The site on this target, a cytoplasmic protein from Pseudomonadota, posed a mixed chemical problem. Its aromatic rings, which tend to favor burial, lay among lysines and arginines, whose charged ends need water or polar partners. A 65-residue minibinder was varied against this surface one mutation at a time, always starting from the best sequence so far, termed the working design. All structures and binding outcomes were model predictions, and experiments might show something different.

Target sequence: MSQKFASMDELFEALSHSAFRSKFRLSYADRTYAETRNDELLKKHAKEILHDRIGSANPKNDGKQTPYKGHPIFTAQHATGCCCRGCLYKWHGIDKGRELTEEELNTLSDVILEWIHRDLQKPTPKKRVRKGETLDLFDQD

Starting binder: NEYDRQFMRAYRRIMRRLKSRRARRRFRKQFDKEYRVYKNGDEGDLIDFMSFMGYMMEDAEEEFQ

In silico complex, binder last:
């Protein structure tokens, strides 16, 4: 069964207890990108990314398919455990070794959007001018 | 075990690439927390720890560049 938590709130509560998962933040650039897109477009892109990168029964390079940077959806995937099939199993109860269903793609994309929306409610991080504009996990202390 | 040796090699590699004492102290603190979770956990906790270590390696390499 693909459901491990009864609700979105239960999932996010569980994620908040993981030091690694709970410290992800959208970078300044990713936040700007997310703010200029409507939710329907973001959900479509999230579903496409999930389907194309980790949706097959045995994705190539599973666990390394999701970049850490370059798009707000990638950050959200890592923050919510949607970045590889092992993470999907741990955090979402989705079995490995089979193709993701359309229902699973819809549910996971909604989780990704919810994380983005929650992050957008937080104070905007400072703009970085150095290479690697990805949020530093340790800057959130 | 074999994973523990791999993680300690990665830890040392990351520490060498981090340029500031602040960054090293923060990484060590986080590593100790995540390592304990992995050691006391199951396959899912191992996967989370591997994800953490992979992220830190890429982050450290970007700082080096």
């Amino acid at each position: 069964m693909s459901q491990k938590f009864a609700s979105m709130d239960e999932l996010f509560e569980a994620l908040s207890h993981s030091a690694f998962r709970s410290k992800f933040r959208l970078s300044y650039a990713d936040r700007t990108y997310a703010e200029t897109r409507n939710d329907e477009l973001l959900k479509k892109h999230a579903k496409e990314i999930l389907h194309d990168r980790i949706g097959s029964a045995n994705p190539k390079n599973d666990g390394k398919q999701t970049p850490y940077k370059g798009h707000p959806i990638f950050t959200a995937q890592h923050a919510t455990g949607c970045c590889c099939r092992g993470c999907l199993y741990k955090w979402h109860g989705i079995d490995k070794g089979r193709e993701l269903t359309e229902e699973e793609l819809n549910t996971l994309s909604d989780v990704i959007l919810e994380w983005i929306h929650r992050d957008l409610q937080k104070p905007t991080p400072k703009k970085r001018v150095r290479k690697g504009e990805t949020l530093d996990l340790f800057d959130q202390d | 075990n074999e994973y523990d040796r791999q993680f300690m090699r990665a830890y040392r590699r990351i520490m060498r690439r981090l340029k500031s004492r602040r960054a090293r102290r923060r990484f060590r603190k986080q590593f100790d927390k995540e390592y304990r979770v992995y050691k006391n956990g199951d396959e899912g906790d191992l996967i989370d720890f591997m994800s953490f270590m992979g992220y830190m390696m890429e982050d450290a390499e970007e700082e080096f560049q």

## Variant 1: position 54

With G to D at position 54, in the binder's third helix, predicted recognition of the target was about equal to that of the starting design. Neither sequence could be placed reliably on the target, so contacts offered no explanation. Glycine was retained.

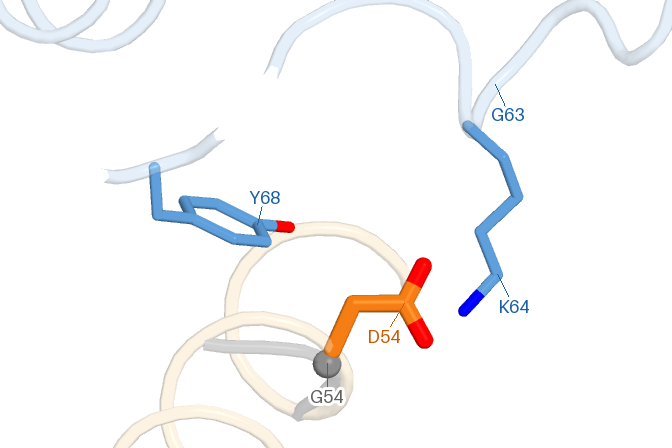
G to D at position 54, with the old residue in gray, the new side chain in orange and target G63, K64 and Y68 in blue. Here and below, any dashes link polar atoms that lie close in one sampled model; the text counts only contacts that most of the models share.

## Variant 2: position 47

Predicted affinity after I to L at position 47, also in helix 3, stood below that of the working design. Leucine is an isomer of isoleucine, and without a dependable binding geometry the loss went unexplained. The mutation was dropped.

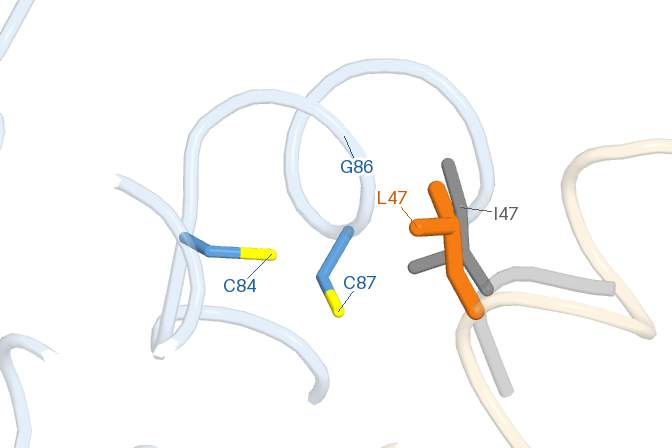
I to L at position 47, with target C84, G86 and C87.

## Variant 3: position 45

D to I at position 45 appeared to impair modelled binding. It exchanged a negative charge on helix 3 for a hydrocarbon, but both complexes were too uncertain to interpret. Aspartate stayed.

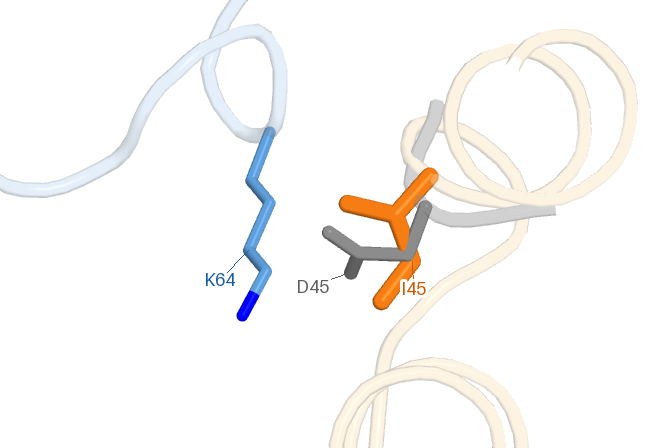
D to I at position 45, with target K64 and the old binder laid onto the new pose.

## Variant 4: position 47

In silico, affinity with I to W at position 47 improved greatly over the working design. A well-defined complex emerged, with binder W47 resting against target G86. Glycine leaves backbone exposed, and a broad, flat indole probably covered it better than isoleucine or leucine could. This variant became the working design.

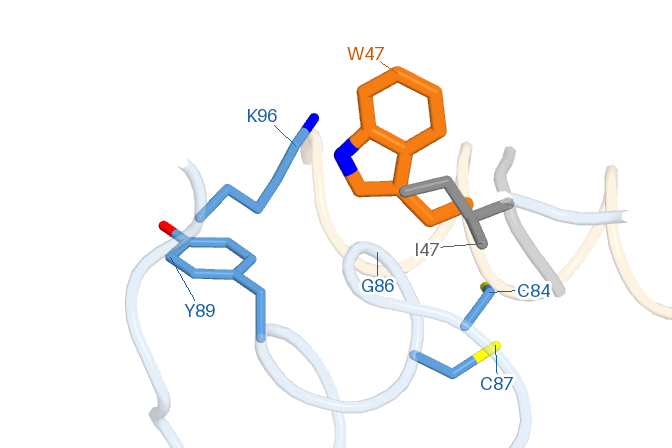
I to W at position 47, with target C84, G86, C87, Y89 and K96.

## Variant 5: position 34

With E to L at position 34, in helix 2, predicted recognition roughly matched that of the working design. Binder E34 had hydrogen-bonded to the backbone of target F20, whereas leucine lay against target F20 and F138 in a different pose. Nonpolar contact may have offset the lost bond. Glutamate was kept.

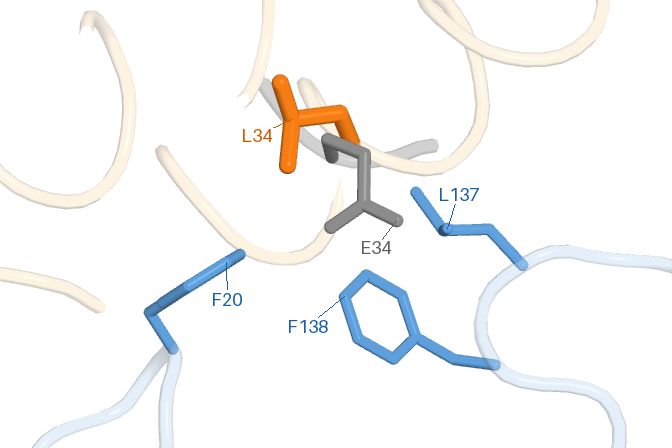
E to L at position 34, with target F20, L137 and F138 and the old binder laid onto the new pose.

## Variant 6: position 52

Computed affinity after F to H at position 52, in helix 3, stood far below that of the working design. Binder F52 had packed against target F20, and the smaller, more polar histidine left no reliable complex, suggesting a need for a nonpolar ring. The mutation was discarded.

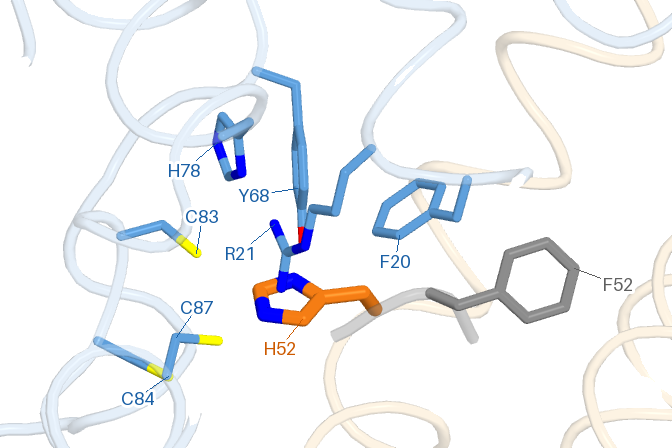
F to H at position 52, laid onto the earlier pose, with target residues including F20, R21 and Y68.

## Variant 7: position 54

G to D at position 54, now alongside binder W47, appeared to improve modelled binding. Glycine had made a backbone hydrogen bond to target Y68, while aspartate only grazed target K64 and Y68. The pose shifted, bringing binder D48 against target K90 and binder E63 against target K23. Binder R26 lost its salt bridge to target D141, and binder M56 and E62 left target F138 and K69, respectively.

The gain may have come from this repositioning. Since the same mutation had made little difference earlier, its benefit apparently depended on W47. It was carried forward.

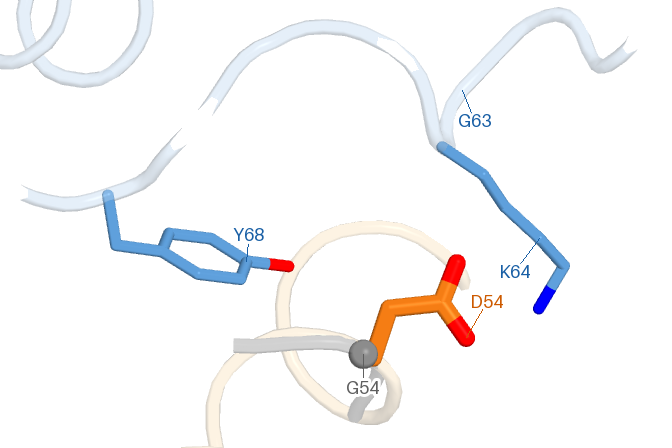
G to D at position 54, with target G63, K64 and Y68.

## Variant 8: position 45

In silico, affinity with D to I at position 45 declined sharply relative to the working design. Binder D45 had formed a salt bridge with target K90, which isoleucine could not supply, and the placement became uncertain. The ion pair was probably important, and aspartate remained.

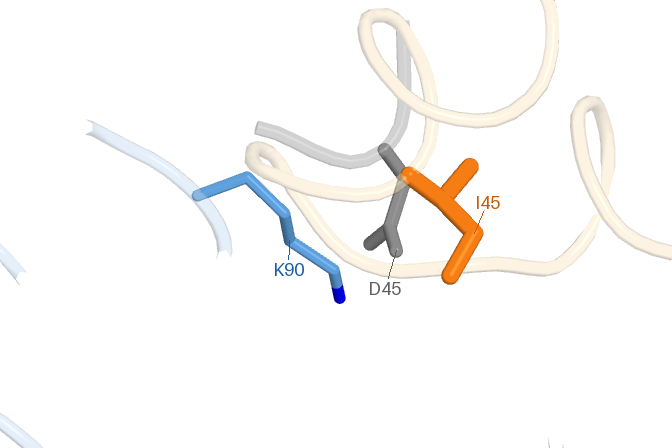
D to I at position 45, with target K90.

## Variant 9: position 54

With D to Y at position 54, predicted recognition was about equal to that of the working design. Aspartate's light contact with target K64 and Y68 gave way to tyrosine packing against target G63 and K64. A negative charge therefore seemed dispensable here, although aspartate was retained.

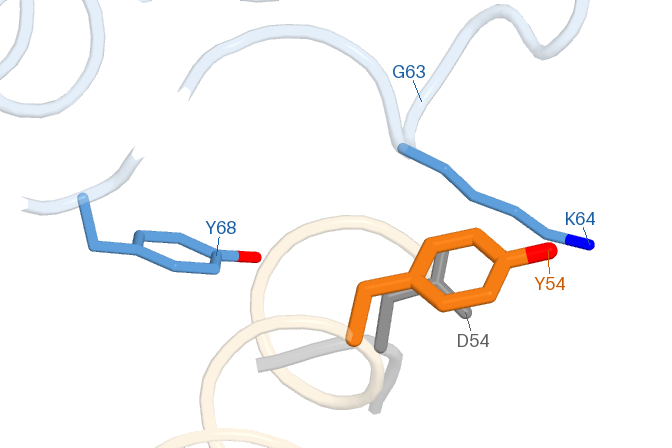
D to Y at position 54, with target G63, K64 and Y68.

## Variant 10: position 48

Predicted affinity after D to Y at position 48, in helix 3, stood far below that of the working design. Binder D48 had formed a salt bridge with target R21, packed against target K90 and W91, and hydrogen-bonded to that tryptophan. The bulky, neutral tyrosine gave no trustworthy complex, plausibly because it broke this network, and was rejected.

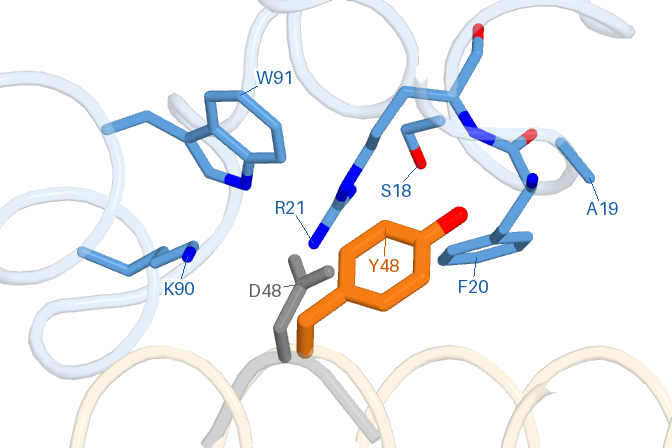
D to Y at position 48, laid onto the earlier pose, with target residues including R21, K90 and W91.

## Variant 11: position 52

F to Y at position 52 appeared to impair modelled binding severely. Phenylalanine had rested on target F20, and merely adding a hydroxyl left the binder without a settled position. The extra group may have been crowded or costly to bury. Phenylalanine stayed.

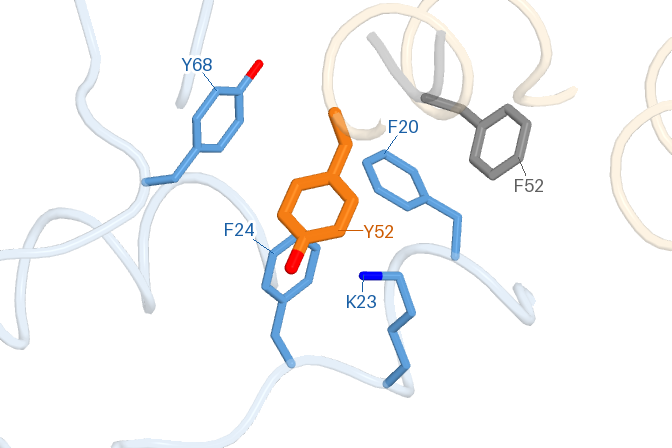
F to Y at position 52, laid onto the earlier pose, with target F20, K23, F24 and Y68.

## Variant 12: position 52

In silico, affinity with F to K at position 52 fell steeply relative to the working design. A flexible cation replaced the ring that had met target F20, and no dependable arrangement remained. Lysine was probably ill suited to a nonpolar contact in basic surroundings, and it was not adopted.

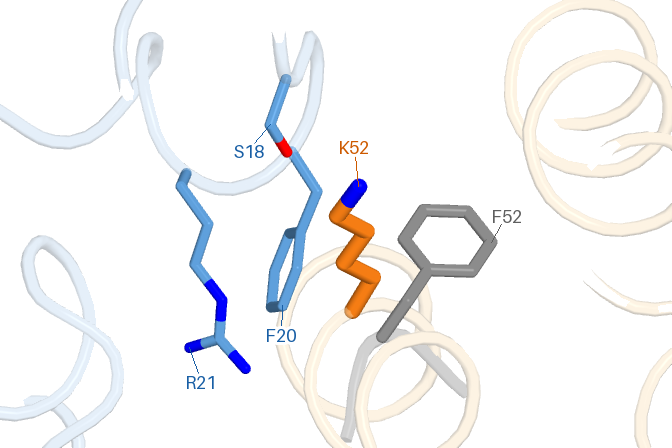
F to K at position 52, laid onto the earlier pose, with target S18, F20 and R21.

## Variant 13: position 55

With Y to P at position 55, predicted recognition was much poorer than in the working design. Binder Y55 had nestled among target F20, K23, F24 and Y68, with a hydrogen bond to K23 and a backbone hydrogen bond to Y68. The proline variant could not be placed with confidence. It lacked the ring and, having no amide hydrogen at this position, may also have distorted helix 3. Tyrosine was kept.

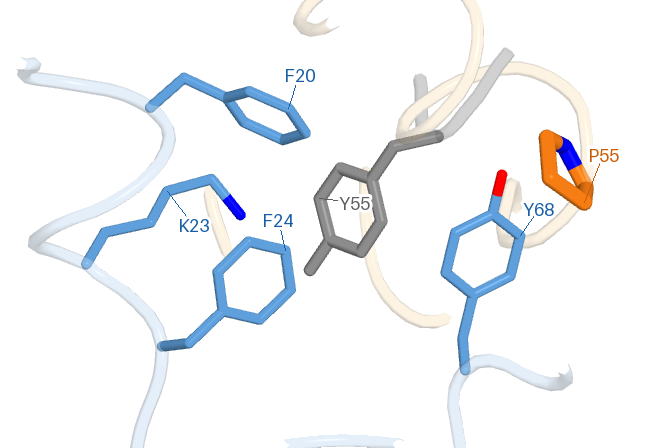
Y to P at position 55, laid onto the earlier pose, with target F20, K23, F24 and Y68.

## Variant 14: position 59

Computed affinity after D to K at position 59, in helix 3, stood far below that of the working design. Aspartate had only brushed target Y68 and K69, yet lysine left the complex poorly defined, possibly through repulsion from target K69. The mutation was dropped.

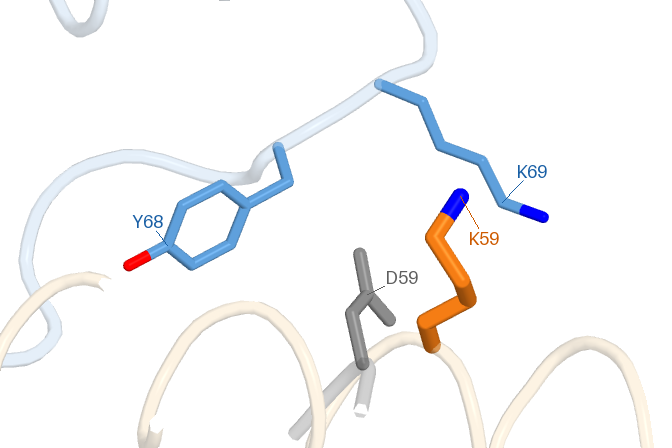
D to K at position 59, with target Y68 and K69.

## Variant 15: position 52

F to E at position 52 appeared to weaken modelled binding greatly. Without the ring against target F20, the binding geometry was again unresolved. Either charge had now fared badly here, consistent with a hydrophobic requirement, and phenylalanine remained.

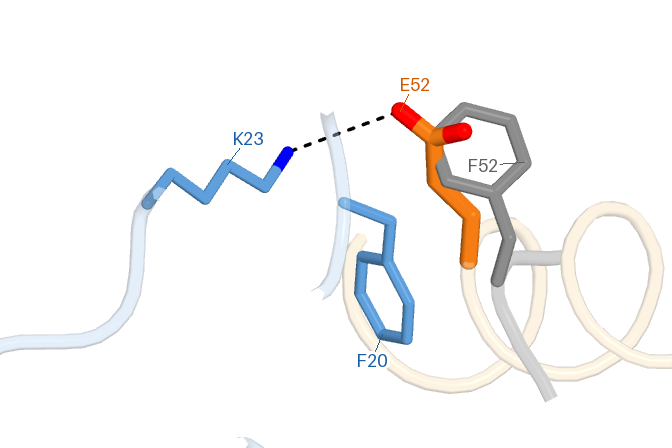
F to E at position 52, with target F20 and K23.

## Variant 16: position 59

In silico, affinity with D to N at position 59 improved greatly over the working design. Aspartate had lightly touched target Y68 and K69, whereas asparagine skimmed only Y68. Elsewhere, binder E43 gained contact with target Y89, and binder W47 with target K96. A small neutral amide may have let the helix settle more favorably, although the local contacts did not explain so large a gain. This variant became the working design.

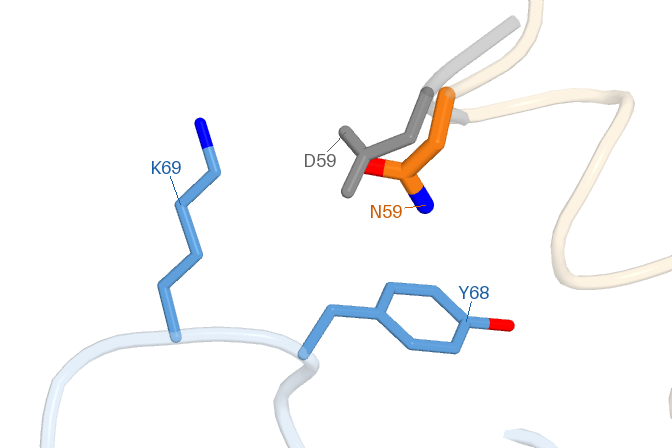
D to N at position 59, with target Y68 and K69.

## Variant 17: position 48

With D to W at position 48, predicted recognition was far poorer than in the working design. The aspartate that had engaged target R21, K90 and W91 was gone, and no credible pose resulted. As with tyrosine, a large ring apparently could not stand in for a compact carboxylate. Aspartate was retained.

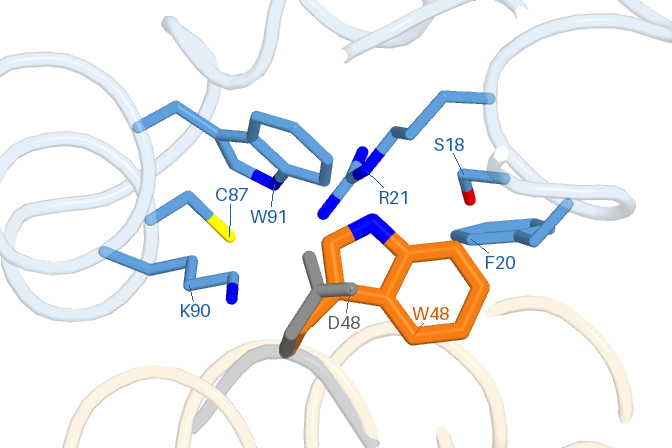
D to W at position 48, laid onto the earlier pose, with target residues including R21, K90 and W91.

## The final design

The best design was variant 16, which combined I to W at position 47, G to D at position 54 and D to N at position 59. Its predicted binding was far better than that of the starting design, and its interface was modelled with confidence.

Final binder: NEYDRQFMRAYRRIMRRLKSRRARRRFRKQFDKEYRVYKNGDEGDLWDFMSFMDYMMENAEEEFQ

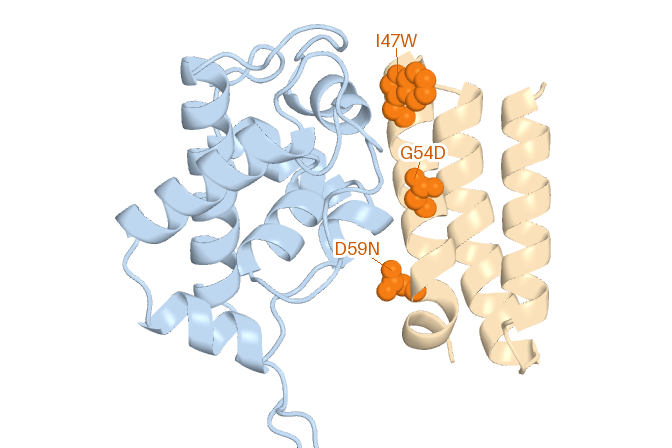
The whole final complex, with the target in pale blue, the binder in pale orange and side chains that differ from the start as orange spheres.

## What the target wants from a binder

The predictions favored an interface carried by helix 3, with aromatic side chains for packing and acids facing the target's basic residues. The preferred aromatics were tryptophan at position 47 against target G86 and K96, phenylalanine at 52 against target F20, and tyrosine at 55 among target F20, K23, F24 and Y68. Aspartate was favored at 45 for target K90, and at 48 for target R21 and W91.

Asparagine was preferred to aspartate or lysine at position 59. Position 54 accepted tyrosine about as well as aspartate, which formed a salt bridge with target K64 in the final model, and position 34 accepted glutamate or leucine. Binder S51 hydrogen-bonded to target R21, binder E62 paired with target K69 and R128, and binder E63 with target K23, but these positions were not varied.

The predictions disfavored isoleucine at 45, leucine or isoleucine at 47, large rings at 48, polar or charged replacements at 52 (even tyrosine), proline at 55 and lysine at 59.